Antibody variants against ribonuclease HII

The target was a ribonuclease HII (UniProt B0R6T4), from a family of enzymes that cleave RNA in RNA–DNA hybrids. Its site consisted of loops and helices bearing both charged and nonpolar side chains.

Target sequence: MARFGVDEAGKGPVLGSMFAAAVAGDPAAVPDGVADSKRLSADRRAELDDRVRASMRVGVAEVPVDRIDDPETDMNTLTVAAQADALGRVVADGMAGYVDAGDVNEQRFGRRVANRVAADVAVTAEHGADDEYDLVAAASIVAKVARDAHVDALAAAFDADIGSGYPSDSTTREFLAAYVREHGELPECARASWQTSRDALGAAEQSALDEF

Starting antibody Fv: VH: EVQLVESGGGLVKPGGSLRLSCAASGFRFSNAWMSWVRQAPGKGLEWVGRIKSFYDSETTDYAAPVQGRFTISRDDSKNTLYLQMNSLKTEDTAVYYCTTEYHDEGYYFYYWGQGTLVTVSS VL: DVQMTQSPSSLSASVGDRVTITCRASQGISSALAWYQQRPGKAPNLLIEDASSLESGVPSRFSGSGSGTDFTLTISTLQPEDFATYYCQQANSFPLTFGQGTKVEIK

Backbone model:
């Protein structure tokens, strides 16, 4: 009867935290429209998030930049930990559900998530689970909304347009370049271990040498 | 279904260069740590090097015999792993396998391509 | 570097036989040991990780044991598809290294 779905958002950005979300409840109670999550506007995602939280149990876990930059771990291990943390907030013994696989080996990823959850749960990990299971799609929406709110808070804190926080976003790259040029260092929200961050530092150093 | 398909092998003279490619499908390539493993004809397996995922800074490591001569790279937009081989020697003659590397209290090779033959001879 | 020594280098066996292959590491590697099967003309296939953990889909006739420096792969009841070369690999430290292989041939 009661099932769960788990997903994460914000694995690829150069700015800010990654988030994992777990959604638990009756699959029949999942709001209509979650399956379109990849094509939704931010406003539409927020509306669906409100509806998911109204009808389902929701857990969210944040992985901040300093954890992401820690050389003693890796992103796949952090994804396991985040999904397990989010899931542990909403499950009880005997529950079963699906998680979006954050590693190449689906079965091992699922075992790693289950092993980190205190409750005795059956975890099935699949590539593209957010495309196949409504509870995972709902978790994807919740994680993306948490990520969107985080990015909005960062933009407010810096009083700047920081874009989406992704390396492919020119607004994000422009923010990084401008911040490093002005302050001589990365903003605290930047993942220092990302190539985009190292490129911004290198470009600012070269420009300073060329002008002085 | 996970598939890894190597290409770019062939005959090359000592001192020459060759670039191998590995096309990946059936999983999120950006999550993967990738390795090259080679096997000389009639011989055993030898690890060549690896590249970590985008999320782990694409850090590379190489076996001593190829350090400074081989370069591993990846293009996640094309789901493709590369091996640039320079200053080739006859002892580099081998079938080269593209493989996924798993990291959890040990380093293991889960999925393997069919391999591509590199022959280095005069 | 950690050297991996397999024995025997080859063996002949019949369908139904119990086969044992050993692998010795030149220094302790805890349980970080993999076993691979390679059929003629094919890529290697991971059988066992962490010394004794069977990969999904691997038949239960395969088992692994050992820790430290001495490891064993056992095939309890050899089947026709098991005629292949088997490699151990230490998974503990770089460079990752393989044993020289054990060829299992039909008698």
């Amino acid at each position: 009867m009661a099932r769960f779905g788990v997903d994460e958002a914000g694995k690829g950005p150069v700015l800010g935290s990654m988030f994992a979300a777990a959604v638990a409840g009756d699959p029949a109670a999942v709001p209509d429209g979650v399956a379109d999550s990849k094509r939704l506007s931010a406003d539409r995602r927020a509306e669906l998030d409100d509806r998911v939280r109204a009808s389902m149990r929701v857990g969210v876990a944040e992985v901040p930049v300093d954890r992401i930059d820690d050389p003693e771990t890796d992103m796949n291990t952090l994804t396991v930990a985040a999904q397990a943390d989010a899931l542990g907030r909403v499950v009880a013994d005997g529950m079963a559900g699906y998680v979006d696989a954050g590693d190449v080996n689906e079965q091992r990823f699922g075992r790693r998530v289950a092993n980190r959850v205190a409750a005795d749960v059956a975890v099935t990990a699949e590539h593209g689970a957010d495309d196949e299971y409504d509870l995972v799609a709902a978790a994807s929406i919740v994680a993306k909304v948490a990520r969107d709110a985080h990015v909005d808070a960062l933009a407010a804190a810096f009083d700047a347009d920081i874009g989406s926080g992704y390396p492919s976003d020119s607004t994000t790259r422009e923010f990084l370049a401008a911040y490093v040029r002005e302050h001589g260092e990365l903003p605290e929200c930047a993942r220092a271990s990302w190539q985009t961050s190292r490129d911004a530092l290198g470009a600012a150093e070269q420009s300073a040498l060329d002008e002085f | 279904e996970v598939q890894l398909v190597e290409s770019g092998g062939g005959l090359v003279k000592p001192g020459g260069s060759l670039r191998l490619s590995c096309a990946a499908s059936g999983f999120r390539f950006s999550n993967a740590w990738m390795s090259w493993v080679r096997q000389a004809p009639g011989k055993g397996l030898e690890w060549v090097g690896r590249i970590k995922s985008f999320y782990d800074s694409e850090t590379t490591d190489y076996a001593a015999p190829v350090q400074g001569r081989f370069t591993i790279s990846r293009d996640d937009s094309k789901n493709t792993l590369y091996l640039q081989m320079n200053s080739l020697k006859t002892e580099d003659t081998a079938v080269y396998y593209c493989t996924t590397e798993y990291h959890d209290e040990g380093y293991y090779f889960y999925y393997w391509g069919q391999g591509t033959l590199v022959t280095v001879s005069s | 570097d950690v050297q991996m020594t397999q024995s025997p280098s080859s063996l002949s066996a019949s369908v139904g036989d119990r086969v044992t292959i050993t692998c010795r590491a030149s220094q302790g590697i805890s349980s970080a040991l993999a076993w691979y099967q390679q059929r003629p003309g094919k890529a290697p296939n991971l059988l066992i990780e962490d010394a004794s953990s069977l990969e999904s889909g691997v038949p239960s006739r395969f088992s692994g044991s050992g820790s430290g420096t001495d490891f064993t792969l056992t095939i309890s009841t050899l089947q026709p598809e098991d005629f292949a070369t088997y490699y151990c690999q230490q998974a503990n430290s770089f460079p990752l290294t393989f044993g020289q292989g054990t060829k299992v041939e039909i008698k």

Residues are numbered sequentially along each chain. All structures and binding effects described here were computed, and none was measured. Each candidate was made from the parent, meaning the best design up to that point.

1. In the heavy-chain Tyr55→Trp + Ser57→Trp variant, predicted binding was far weaker than in the parent. In CDR-H2, Tyr55 had rested against target Lys11, Gly12, Met75 and Trp194, while Ser57 hydrogen-bonded to the backbone of target Ser193. The candidate could not be placed reliably. The bulky indoles may have crowded this region, though neither was tested alone.

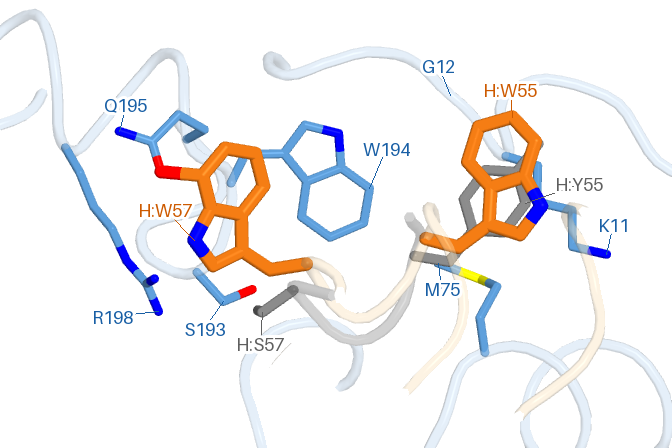
Heavy-chain Tyr55→Trp + Ser57→Trp, with old side chains gray, new ones orange, and target residues including Lys11, Met75, Ser193 and Trp194 blue. Each close-up shows one of several predicted models, with close polar atoms joined by dashes; the discussion ignores those that don't recur across predictions.

2. The heavy-chain Asn31→Ser form was predicted to perform far worse than the parent. Asn31, in CDR-H1, had hydrogen-bonded to target Lys11 and, through its own backbone, to target Asn76. No dependable complex emerged with serine, which was perhaps too short to replace the amide.

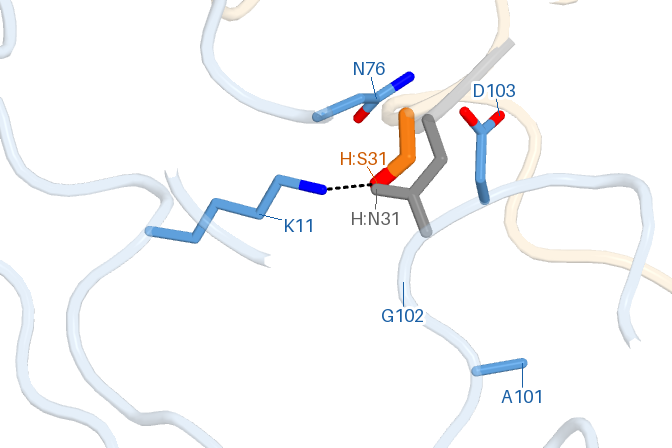
Heavy-chain Asn31→Ser beside target Lys11, Asn76 and Asp103.

3. After heavy-chain Asn31→Arg, the binder showed a large loss in computed affinity. Its position on the target was uncertain, but a long cation would plausibly be repelled by target Lys11, the former hydrogen-bond partner. Together with serine, this suggested a need for asparagine's size and neutral polarity.

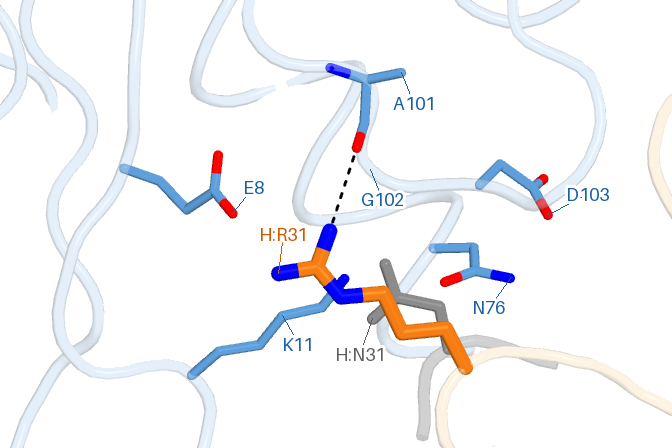
Heavy-chain Asn31→Arg with target Glu8, Lys11 and Asn76.

4. With heavy-chain Tyr55→Ile + Ser57→Ala, predicted affinity fell steeply. The mutations removed both the ring that lay against target Met75 and Trp194 and the hydroxyl near target Ser193. No trustworthy arrangement was found, and either loss could have contributed.

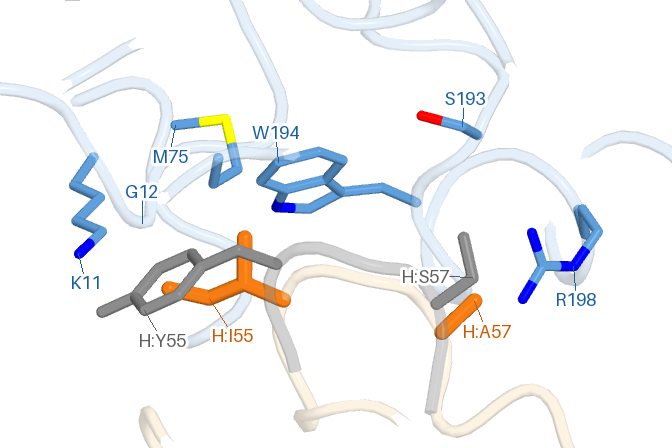
Heavy-chain Tyr55→Ile + Ser57→Ala near target Met75, Ser193 and Trp194.

5. When the binder underwent heavy-chain Ser57→Gly + light-chain Glu49→Tyr, its complex was expected to form slightly more readily. Glycine gave up the hydrogen bond to target Ser193 and only grazed that residue and Arg198. Light-chain position 49, in the framework, traded a salt bridge with target Arg108 for a hydrogen bond to target Arg111. Heavy-chain Phe54 also lost its packing against target Trp194. Neither mutation could be credited separately, and both passed into the new parent.

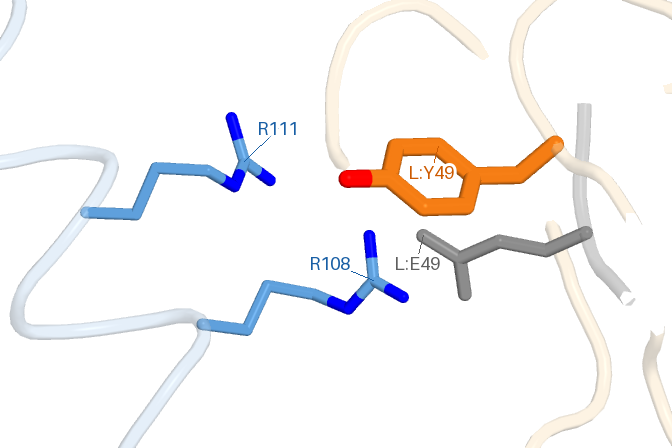
Light-chain Glu49→Tyr with target Arg108 and Arg111.

6. When the binder carried heavy-chain Phe54→Leu, its modelled affinity held about steady. This CDR-H2 residue exchanged a faint contact with target Gly12 for an equally faint one with Trp194. Heavy-chain Arg28 gained contact with target His127, and heavy-chain Asn31 with target Ala101 and Asp103, without evident benefit. The parent was kept.

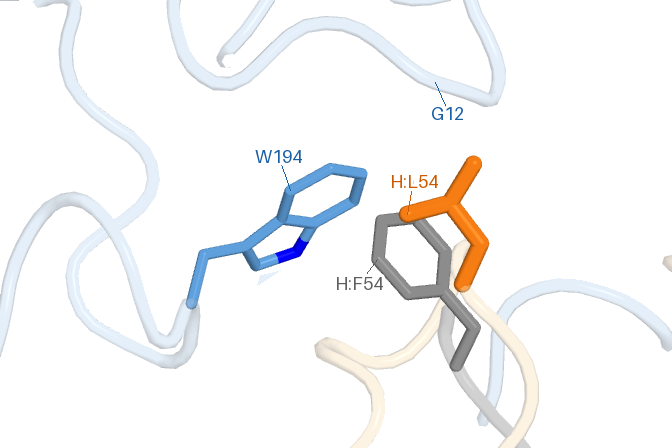
Heavy-chain Phe54→Leu near target Gly12 and Trp194.

7. In the heavy-chain Asp56→Val + light-chain Tyr49→Glu variant, computed binding was far weaker than in the parent. Despite the nearby like charge of target Asp74, Asp56 in CDR-H2 had packed against that residue and Met75, and hydrogen-bonded to the Met75 backbone. The candidate had no reliable geometry. Since the starting design had accommodated light-chain Glu49, suspicion fell on valine, whose side chain cannot hydrogen-bond, although its effect was not isolated.

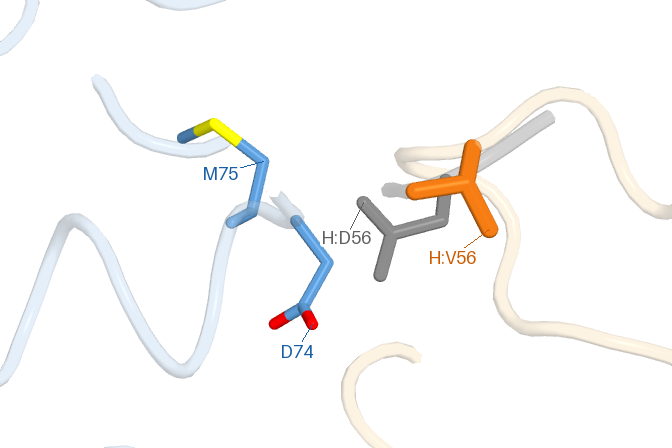
Heavy-chain Asp56→Val beside target Asp74 and Met75.

8. The heavy-chain Phe54→Met form was predicted to perform better than the parent, and replaced it. Phenylalanine had brushed target Gly12, whereas methionine brushed both Gly12 and Trp194. A flexible nonpolar chain may have fitted more easily, but such light contacts did not fully explain the gain.

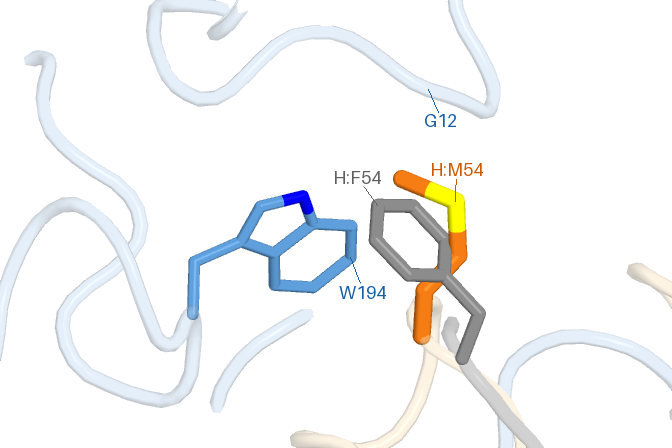
Heavy-chain Phe54→Met with target Gly12 and Trp194.

9. After heavy-chain Ala32→Trp, the binder lost predicted affinity relative to the parent. In CDR-H1, tryptophan pressed against target Val104, which alanine had scarcely reached, but the antibody shifted. Heavy-chain Phe27 left target Val104 and His127, and heavy-chain Arg28 lost its salt bridge to target Asp100. New contacts with target His127, Trp194 and Gln195 apparently failed to compensate.

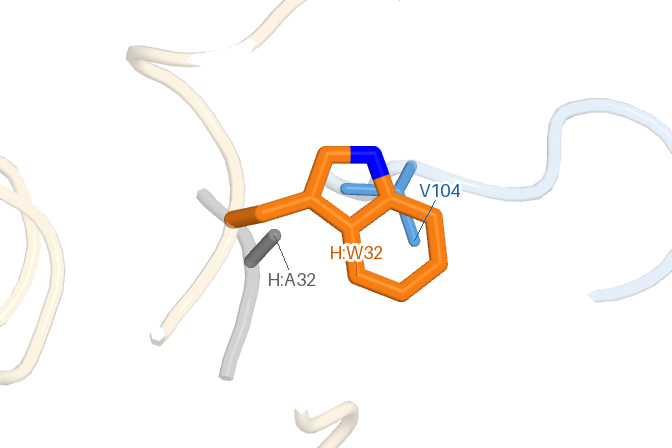
Heavy-chain Ala32→Trp beside target Val104.

10. With heavy-chain Met54→Asn, computed affinity fell sharply. Methionine had only skimmed target Gly12 and Trp194, yet asparagine yielded no convincing complex. Because phenylalanine, leucine and methionine all fared much better, the position seemed to prefer a nonpolar side chain.

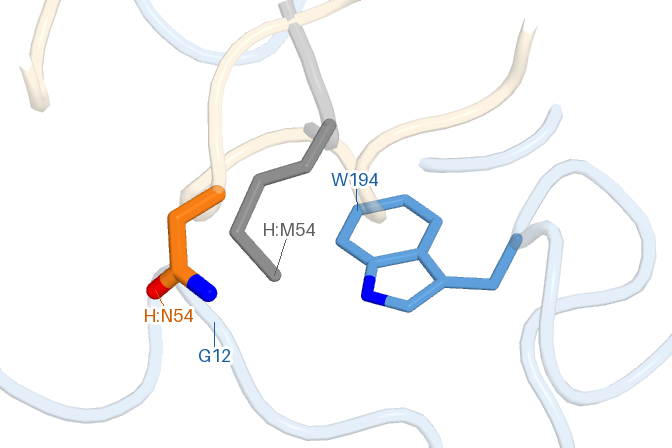
Heavy-chain Met54→Asn near target Gly12 and Trp194.

11. Once the binder underwent heavy-chain Tyr110→Glu, its complex was predicted to form far more readily. Tyrosine, in CDR-H3, had simply leaned on target Asn105. Glutamate kept that contact, added a hydrogen bond to it, and formed a salt bridge with target Arg108. Heavy-chain Tyr111 also gained a hydrogen bond to Asn105, while heavy-chain Asp104 lost its bridge to Arg108. A carboxylate probably suited this spot because it could engage both an amide and a guanidinium group. This candidate became the parent.

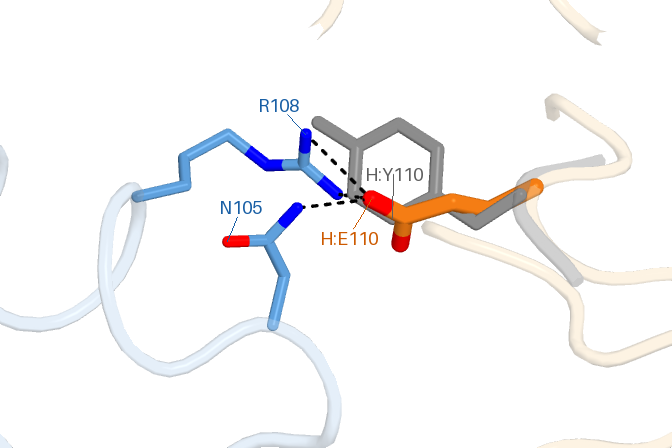
Heavy-chain Tyr110→Glu with target Asn105 and Arg108.

12. When the binder carried heavy-chain Glu110→Tyr + light-chain Tyr49→Asp, its expected affinity fell. The restored tyrosine lay against target Val104 and Asn105 and hydrogen-bonded to Gln107, but the hydrogen bonds from heavy-chain positions 110 and 111 to Asn105 disappeared. Light-chain Asp49 formed a salt bridge to target Arg108, where Tyr49 had packed. Elsewhere, packing increased around target Val104 and decreased at Asp74. An acid at light-chain position 49 thus appeared not to replace heavy-chain Glu110 fully.

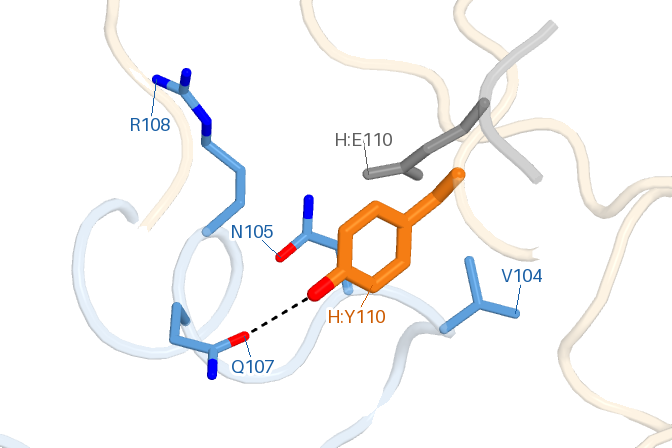
Heavy-chain Glu110→Tyr among target Val104, Asn105, Gln107 and Arg108.

13. In the light-chain Ser56→His variant, modelled binding was about as strong as in the parent, which was retained. This CDR-L2 residue went from hydrogen-bonding with target Gln107 to resting against it. Gains elsewhere, at target Gly102 and Asn105, may have balanced losses at Asp74 and Asp130.

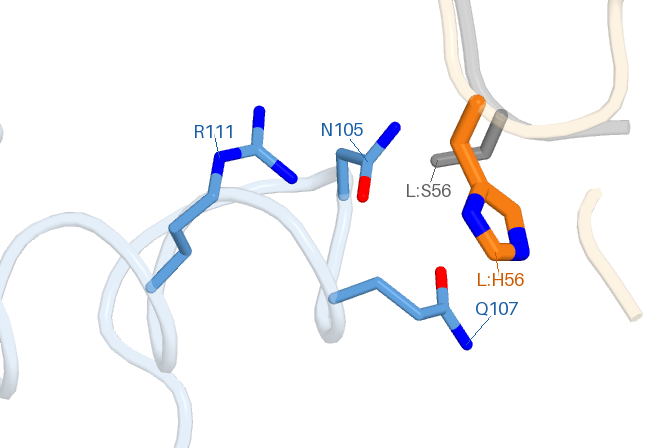
Light-chain Ser56→His near target Asn105, Gln107 and Arg111.

14. The heavy-chain Tyr102→Gln + light-chain Glu55→Asp form was predicted to perform on a par with the parent. In CDR-H3, glutamine replaced tyrosine's packing against target Arg108 with glancing contacts, while the shorter light-chain acid preserved its salt bridge to that arginine. Light-chain Tyr49 gained a hydrogen bond to Arg108, but salt bridges to target Arg112 and Asp130 were lost. Neither mutation was carried forward.

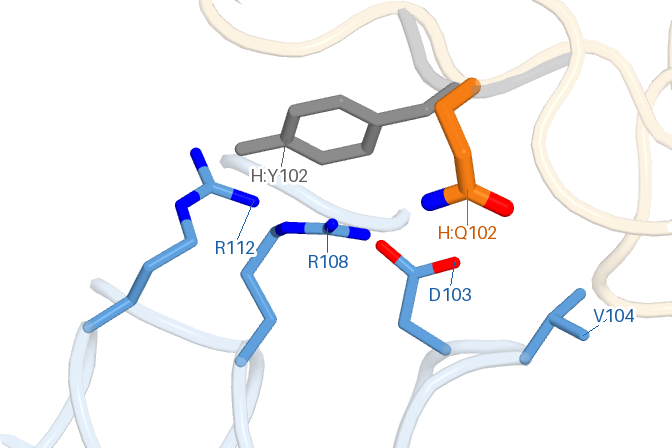
Heavy-chain Tyr102→Gln with target Asp103, Val104, Arg108 and Arg112.

The best design was candidate 11, predicted to bind far better than the start. It combined heavy-chain Phe54→Met + Ser57→Gly + Tyr110→Glu with light-chain Glu49→Tyr.

Final sequence: VH: EVQLVESGGGLVKPGGSLRLSCAASGFRFSNAWMSWVRQAPGKGLEWVGRIKSMYDGETTDYAAPVQGRFTISRDDSKNTLYLQMNSLKTEDTAVYYCTTEYHDEGYYFEYWGQGTLVTVSS VL: DVQMTQSPSSLSASVGDRVTITCRASQGISSALAWYQQRPGKAPNLLIYDASSLESGVPSRFSGSGSGTDFTLTISTLQPEDFATYYCQQANSFPLTFGQGTKVEIK

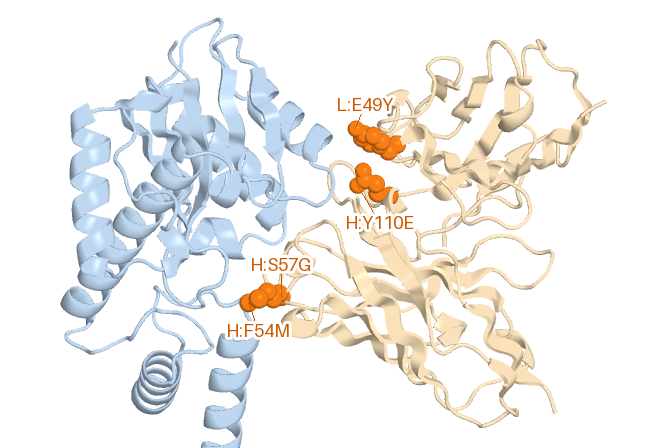
The final complex, with the target pale blue, the binder pale orange and side chains differing from the start as orange spheres.

Overall, the predictions favored glutamate at heavy-chain position 110, facing target Asn105 and Arg108, with an acid at light-chain position 55 also meeting that arginine. In the heavy chain they likewise favored asparagine at 31 for target Lys11 and a nonpolar residue, preferably methionine, at 54. Paired mutations gave less direct support for heavy-chain Tyr55 against target Trp194, heavy-chain Asp56 at the backbone of target Met75, and a small residue at heavy-chain 57. Light-chain position 56 and heavy-chain position 102 tolerated the changes tried. The heavy-chain changes to avoid were serine or arginine at 31, a bulky ring at 32, asparagine at 54, and replacing Tyr55 and Ser57 together.